Designing a minibinder against a bacterial DNA helicase

The target is a DNA helicase from Bradyrhizobium ottawaense, or possibly one domain of it: MAFYVIQQTTDLFGPDFPDFKRVEVGLSASQKALAAPPVIVECNEEAKSFGRFLVKTVQKLRAKNIRQIAVVCHGETYWEDLRSEFVASQLPLHVLTQRGERLAPDQPLVVLSRPNFIGGQEFDAVVLVGLEQGLVPPRIVDNPALAAAIEQQVLREMYLSITRARTRLIVAINQGAMPNNIIEGARAQSLISSGTIA

The starting design is a 77-residue minibinder: DRRIKFKMSQVMYSIYMIIQTFDRLEKRLERIFRNGGRISKDDFERLKEDINDLIFYQDQLVEKIFELLELIREINQ

The predicted pose of the binder on its target:
């Protein structure tokens, strides 16, 4: 996933523009036992809301002994609903509101964040939210320069979010929504697949 | 020049996000006003988040403008 996003940035903007660095993650034997391939999970009609679906998704990960989980909300569409549902949950929640916050590395933790605050942190699992067509990147009418600028930033934010994951990457898609073109491209190359939490 | 275009796009994005963040803040204040002007603890925390987002994008805008100006200075030497 991370190298795919680097390649998309290079293809669109050339090799001189991405400010990416390679991230290498060493896994312990216990972390390797928790690892699974990247997956797209789709909200169904049984969930009362997308926010509740995300809370249940995190609960499933915790039931599998995934201790440190980040939920990264891309764009603005789902932030308020996710924040409300996660605050109302009984999860050990921390909402990131600024860069450089210190987190307790040895305790179970659920972090809710926007992409710009997640840098410098690493998590056992990362759940990506809002990477849907028409939402991220947003549709921009009659301003191709702005549209390109937003698309470039979306690629950078996706790279930062994806590289926070040690063992699992989950992309959550709301009922009736389509993944954005970057996620669909990765699925077409078998880098991520639709499924359930293993 | 590709480097100038890239820095310009980062400036444009920062401006766009500042405008979006102000719109979100305005809508939250309007919701608070409709609820009788009472600010709950949750409302206060959400307002702080909006302000922190604004500070972040403002700092980013200033940073990208200075980087752009430095790049222009380097090219003209």

The site has a nonpolar patch around target A145, L146, A149 and I150, with F17, Q152 and R156 nearby. Binder helix 1 lies along this patch and reaches the target's acidic E76 and E80. Helix 2 faces a more charged surface, which includes target R83, R99 and R114 as well as N116 and F117.

All structures and changes in binding here are computed, not measured. Each round makes replacements in the working design, the best one so far.

Round 1. Problem: Binder R2 forms a salt bridge with target D16 and rests on F17, while binder R3 and N52 graze target F17 and T97. True or false: R2Y/R3W/N52H would favor binding? Solution: False; it is predicted to disfavor binding. No reliable pose emerges. Losing the salt bridge may contribute, but the three replacements cannot be separated.

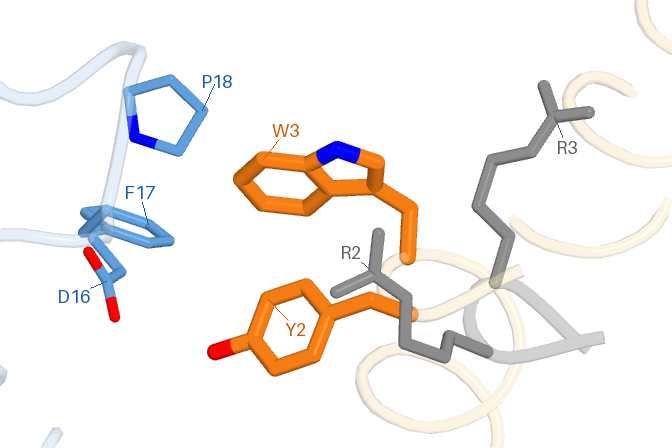
R2Y/R3W near target D16, F17 and P18, with old side chains in gray, new ones in orange and target residues in blue. Only one of the repeated predictions is pictured each time, with dashes for its possible hydrogen bonds; some don't hold up in repeat predictions, and the text doesn't count them.

Round 2. Problem: Binder E45 and N52 only brush target R83 and T97, respectively. Does E45D/N52D weaken or strengthen binding? Solution: It weakens predicted binding. The variant cannot be placed with confidence, and such faint original contacts do not explain the loss.

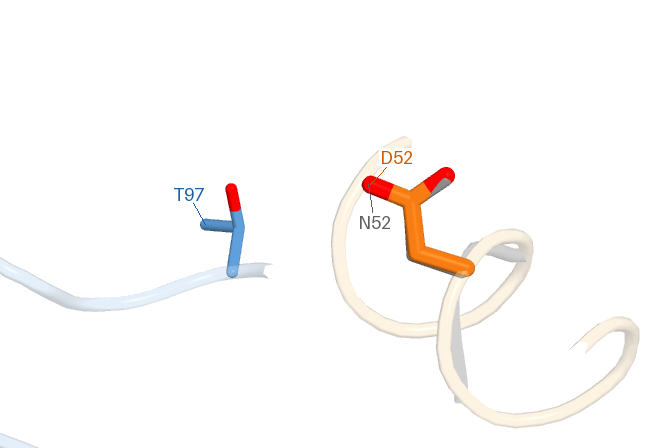
N52D beside target T97.

Round 3. Problem: Binder Y57, on helix 2, just reaches target N116. Is the Y57A variant a stronger binder? Solution: No, it is modelled as weaker. Its pose is uncertain, though the ring may support the interface more than its light contact suggests.

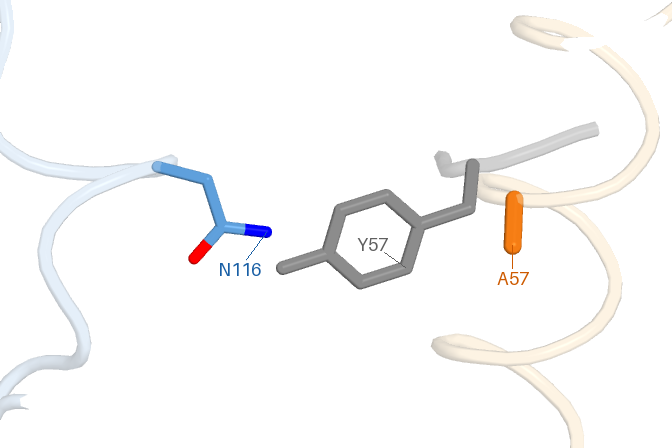
Y57A beside target N116.

Round 4. Problem: Binder S9 sits against target A149 and hydrogen bonds to Q152, while binder E45 skims target R83. How, does S9V/E45Q change binding? Solution: It erodes predicted binding, so the starting design stays. There is no dependable pose. Valine cannot make serine's side-chain hydrogen bond and is a mediocre helix former, but E45Q may share the blame.

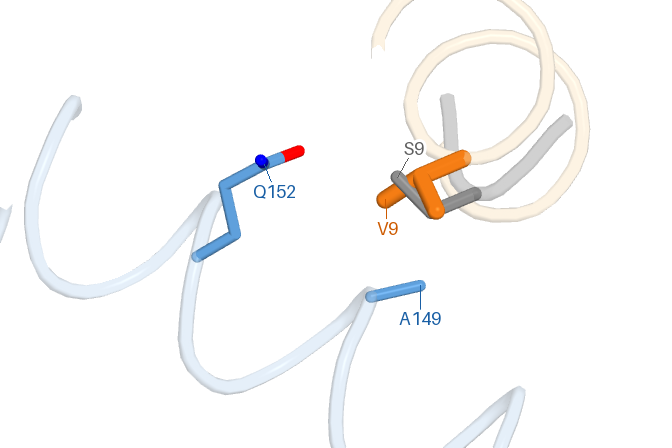
S9V near target A149 and Q152.

Round 5. Problem: On helix 1, binder F6 lies against target F17 and Q152, and binder M12 against target A145 and L146. Will F6I/M12L let the binder engage more strongly? Solution: Yes, more strongly by prediction, and this becomes the working design. I6 keeps the contact with F17, while L12 covers A145, L146 and now A149. Leucine plausibly fits this nonpolar patch better, although neither replacement is tested alone.

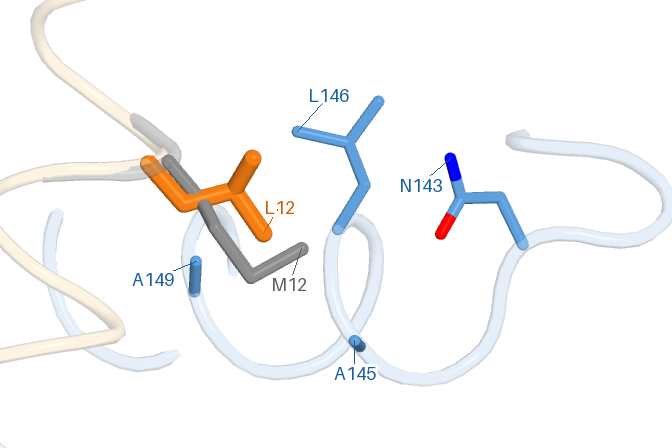
M12L near target A145, L146 and A149.

Round 6. Problem: Binder Y13 rests on target I150 and Q153. Should we expect Y13L to leave binding intact, or change it? Solution: Expect a large change for the worse. No trustworthy pose is found. Leucine is still hydrophobic, so the ring's reach or its hydroxyl probably matters.

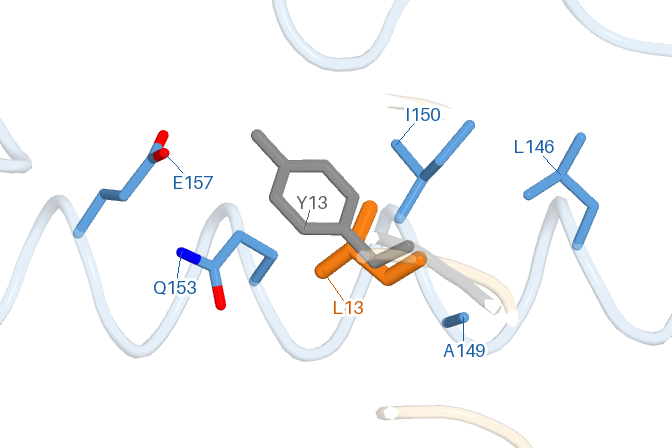
Y13L near target I150, Q153 and E157.

Round 7. Problem: Y13N puts a small amide in place of the same tyrosine over target I150 and Q153. True or false: this would favor binding? Solution: False; it is predicted to disfavor binding sharply. The placement is again uncertain. Neither a smaller nonpolar nor a smaller polar side chain substitutes, suggesting a need for the large aromatic ring.

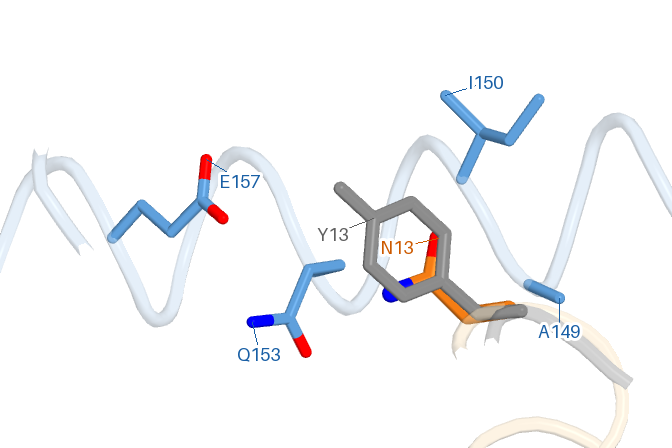
Y13N, laid onto the earlier design's pose, near target I150, Q153 and E157.

Round 8. Problem: Binder F56, on helix 2, contacts target R99, N116 and F117. Does F56L weaken or strengthen binding? Solution: It weakens computed binding. With no reliable pose, one guess is that leucine gives up the ring's packing while offering the polar R99 and N116 nothing in return.

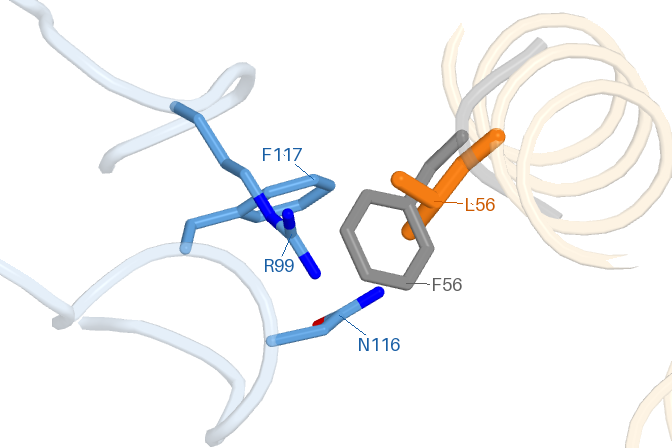
F56L near target R99, N116 and F117.

Round 9. Problem: Binder Q10, on helix 1, makes only glancing contact with target R156. Is the Q10D variant a stronger binder? Solution: Yes, it is predicted to be stronger, and D10 joins the working design. The aspartate forms a salt bridge with R156 and a hydrogen bond to target Q152. Elsewhere, binder R46 settles against target E80. Giving R156 an opposite charge is the likely benefit.

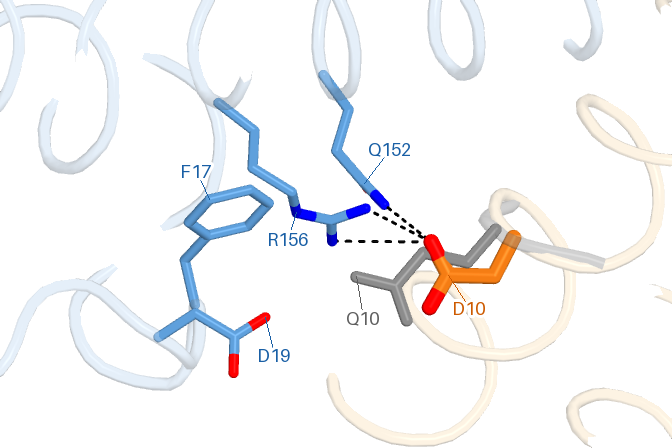
Q10D near target Q152 and R156.

Round 10. Problem: Binder L12 covers target A145, L146 and A149. How does L12F change binding? Solution: It erodes modelled binding. Phenylalanine contacts only A145, so its rigid ring seems to fit the patch poorly despite being larger.

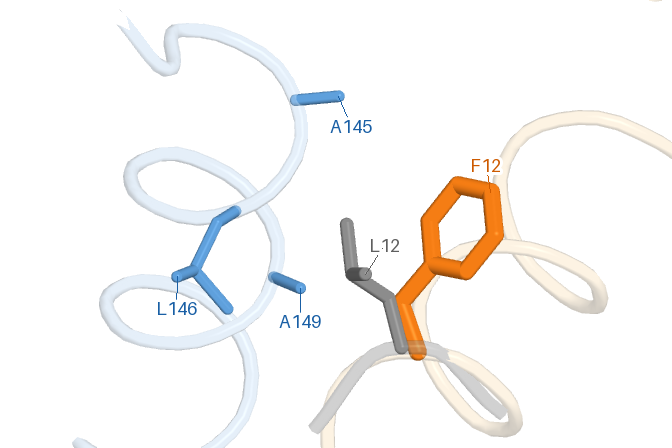
L12F near target A145, L146 and A149.

Round 11. Problem: Binder F33 has no lasting target contact, and F56 now leans on target R99. Binder R46 pairs with target E80 and hydrogen bonds to S84, but lies against the similarly charged R83. Will F33K/R46L/F56D let the binder engage more strongly? Solution: No, about as strongly by prediction, so the working design is unchanged. K33 makes no steady contact, L46 rests on E80, and D56 grazes target F117. Binder R31 gains a salt bridge to E80 and R24 packs against target E76, while binder D42 loses its bridge to R83. The gains and losses may cancel.

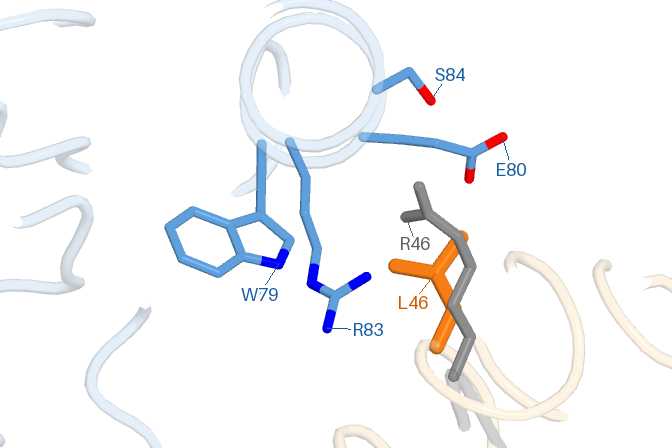
R46L near target E80, R83 and S84.

Round 12. Problem: On helix 2, binder D42 and E49 form salt bridges with target R83, and binder D53 forms one with target R114. Should we expect D42I/E49D/D53L to leave binding intact, or change it? Solution: Expect a change for the better; all three are carried forward. I42 has no steady contact, but D49 keeps the R83 bridge and adds a hydrogen bond to target W79. L53 lies against R114 and target F117, and binder Y57 gains a hydrogen bond to target N116, though binder L12 slips off target A149. The new packing and hydrogen bonds plausibly outweigh the lost salt bridges, which are often worth little when exposed to water.

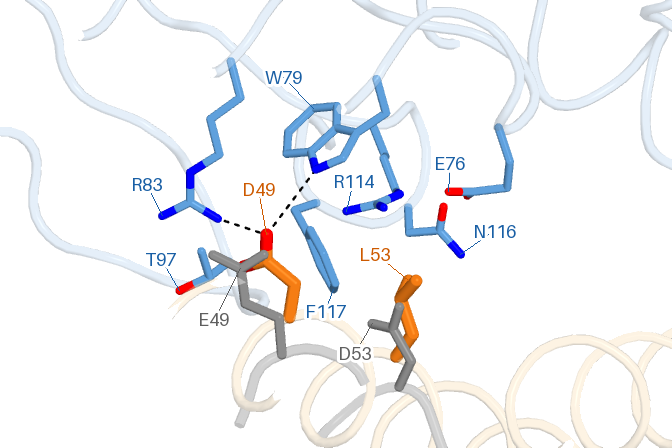
E49D/D53L near target W79, R83, R114 and F117.

Round 13. Problem: Binder D10 hydrogen bonds to target Q152 and pairs with R156. True or false: D10E would favor binding? Solution: False; predicted binding is essentially unaffected, and D10 stays. E10 loses the hydrogen bond but keeps the salt bridge and lies along R156. Binder R2 gains a hydrogen bond to the backbone of target F13, and binder L12 regains target A149. Charge appears to matter more than length here.

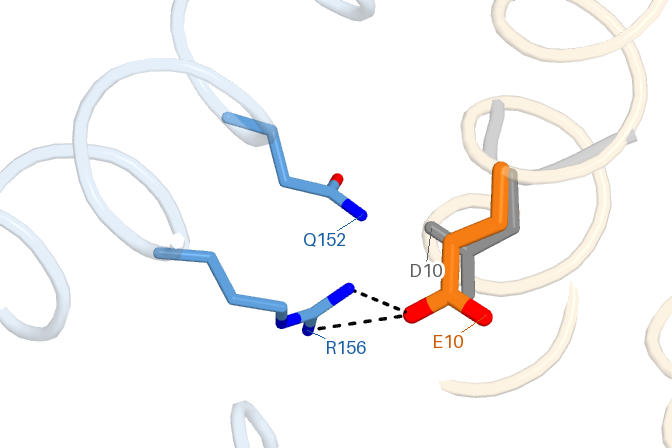
D10E near target Q152 and R156.

Round 14. Problem: Binder D10 engages target Q152 and R156, binder L12 covers target A145 and L146, and binder Y16 covers target L146 and I150. Does D10E/L12I/Y16F weaken or strengthen binding? Solution: It weakens predicted binding. This time E10 only brushes Q152 and lacks the salt bridge. I12 shifts to L146 and A149, while F16 keeps tyrosine's contacts. Since D10E alone is neutral, isoleucine's branching, the missing hydroxyl or the combination may be responsible.

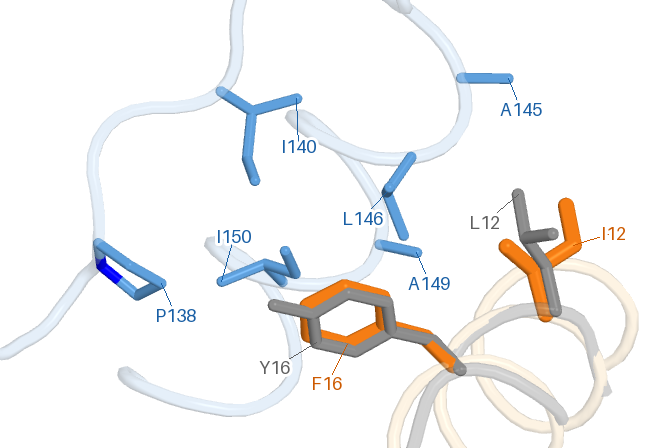
L12I/Y16F near target A145, L146, A149 and I150.

Round 15. Problem: Binder L12 sits on target A145 and L146, and binder R28 forms a salt bridge with target E80. Is the L12F/R28H variant a stronger binder? Solution: No, it is computed to be weaker. F12 has no steady contact, H28 hardly reaches E80, and binder I6 loses a backbone hydrogen bond to target Q152. This echoes round 10, and the lost salt bridge may add to the cost.

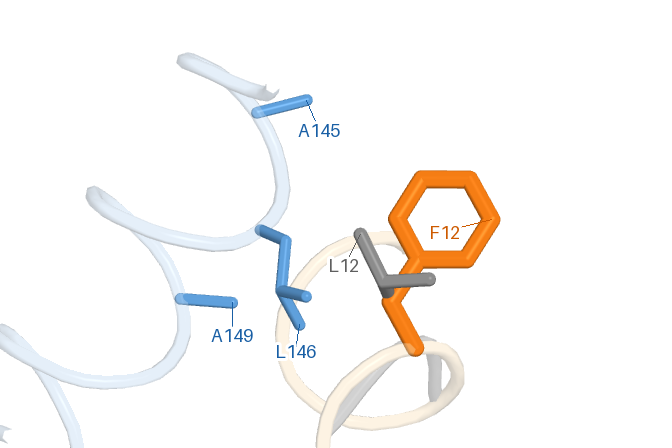
L12F beside target A145, L146 and A149.

Round 16. Problem: Binder S9 touches target A149, next to binder L12 on target A145 and L146. How does S9K/L12K change binding? Solution: It severely erodes predicted binding. No credible pose remains. Two long, charged side chains would probably be costly to bury against this nonpolar patch.

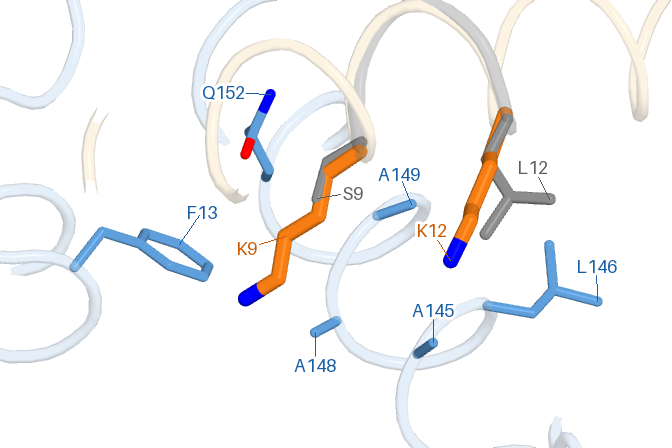
S9K/L12K, laid onto the earlier design's pose, near target A145, L146 and A149.

Round 17. Problem: S9N exchanges the binder's hydroxyl beside target A149 for an amide. Will it let the binder engage more strongly? Solution: Yes, it is modelled to bind more strongly, and N9 enters the working design. Asparagine contacts A149 and both packs against and hydrogen bonds to target Q152, while binder L12 regains A149. A little more reach with a neutral polar group likely suits the patch's edge.

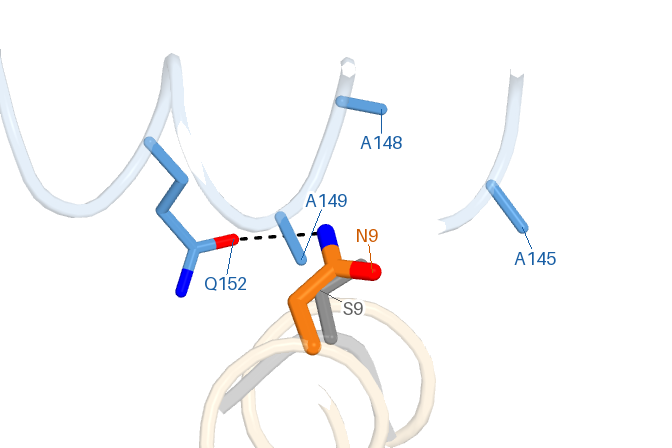
S9N near target A149 and Q152.

Round 18. Problem: Binder K7 has no steady contact, and E45 skims target R83. Binder R46 pairs with target E80, and binder F56 rests on target N116 and F117. Should we expect K7R/E45D/R46L/F56D to leave binding intact, or change it? Solution: Expect a change for the better, and all four are kept. R7 grazes target P18, D45 forms a salt bridge with R83, and L46 lies against E80 and R83. D56 pairs with target R99, hydrogen bonds to N116 and still touches F117. Binder I42, D49 and N52 also gain packing. Better charge matching to the target's arginines is a plausible reason, but no single replacement can be credited. Context seems to matter, since E45D is part of a losing pair in round 2 and R46L/F56D part of a neutral set in round 11.

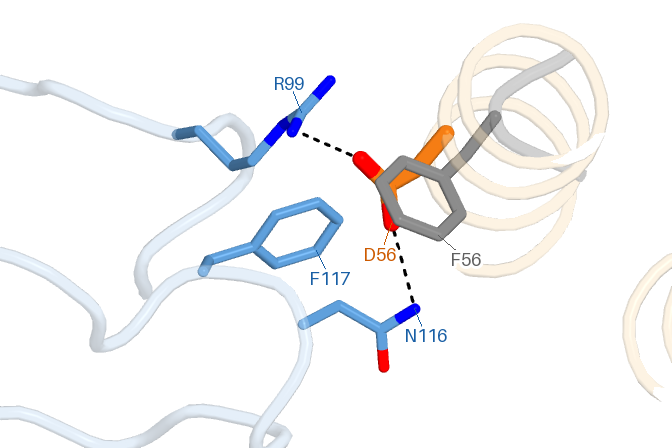
F56D near target R99, N116 and F117.

The round 18 design is the best overall, with a confidently modelled interface and far better predicted binding than the start. It carries F6I/K7R/S9N/Q10D/M12L/D42I/E45D/R46L/E49D/D53L/F56D, and its sequence is: DRRIKIRMNDVLYSIYMIIQTFDRLEKRLERIFRNGGRISKIDFDLLKDDINLLIDYQDQLVEKIFELLELIREINQ

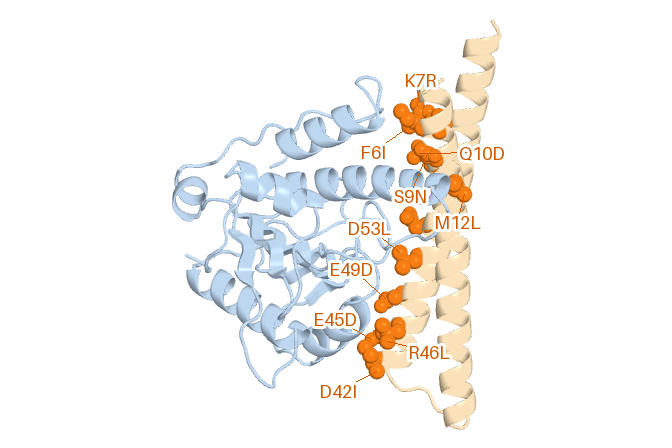
The final complex, with the target in pale blue, the binder in pale orange and side chains that differ from the start as orange spheres.

What does this target want? On binder helix 1, the predictions favor leucine at 12 and tyrosines at 13 and 16 over the target's A145, L146, A149 and I150, with the strongest evidence for Y13. At the patch's edge, they favor asparagine at binder position 9 for target Q152, and an acid at 10 for target R156. Binder I6 covers target F17, while binder R24 and R28 pair with target E76 and E80.

On helix 2, the predictions favor aspartates at 45, 49 and 56 facing target R83 and R99, interspersed with nonpolar side chains at 42, 46 and 53, although these gains all come in groups. They argue against shrinking binder Y13, trimming Y57 to alanine, putting phenylalanine at 12 or leucine at 56, and placing lysines at 9 and 12 over the nonpolar patch.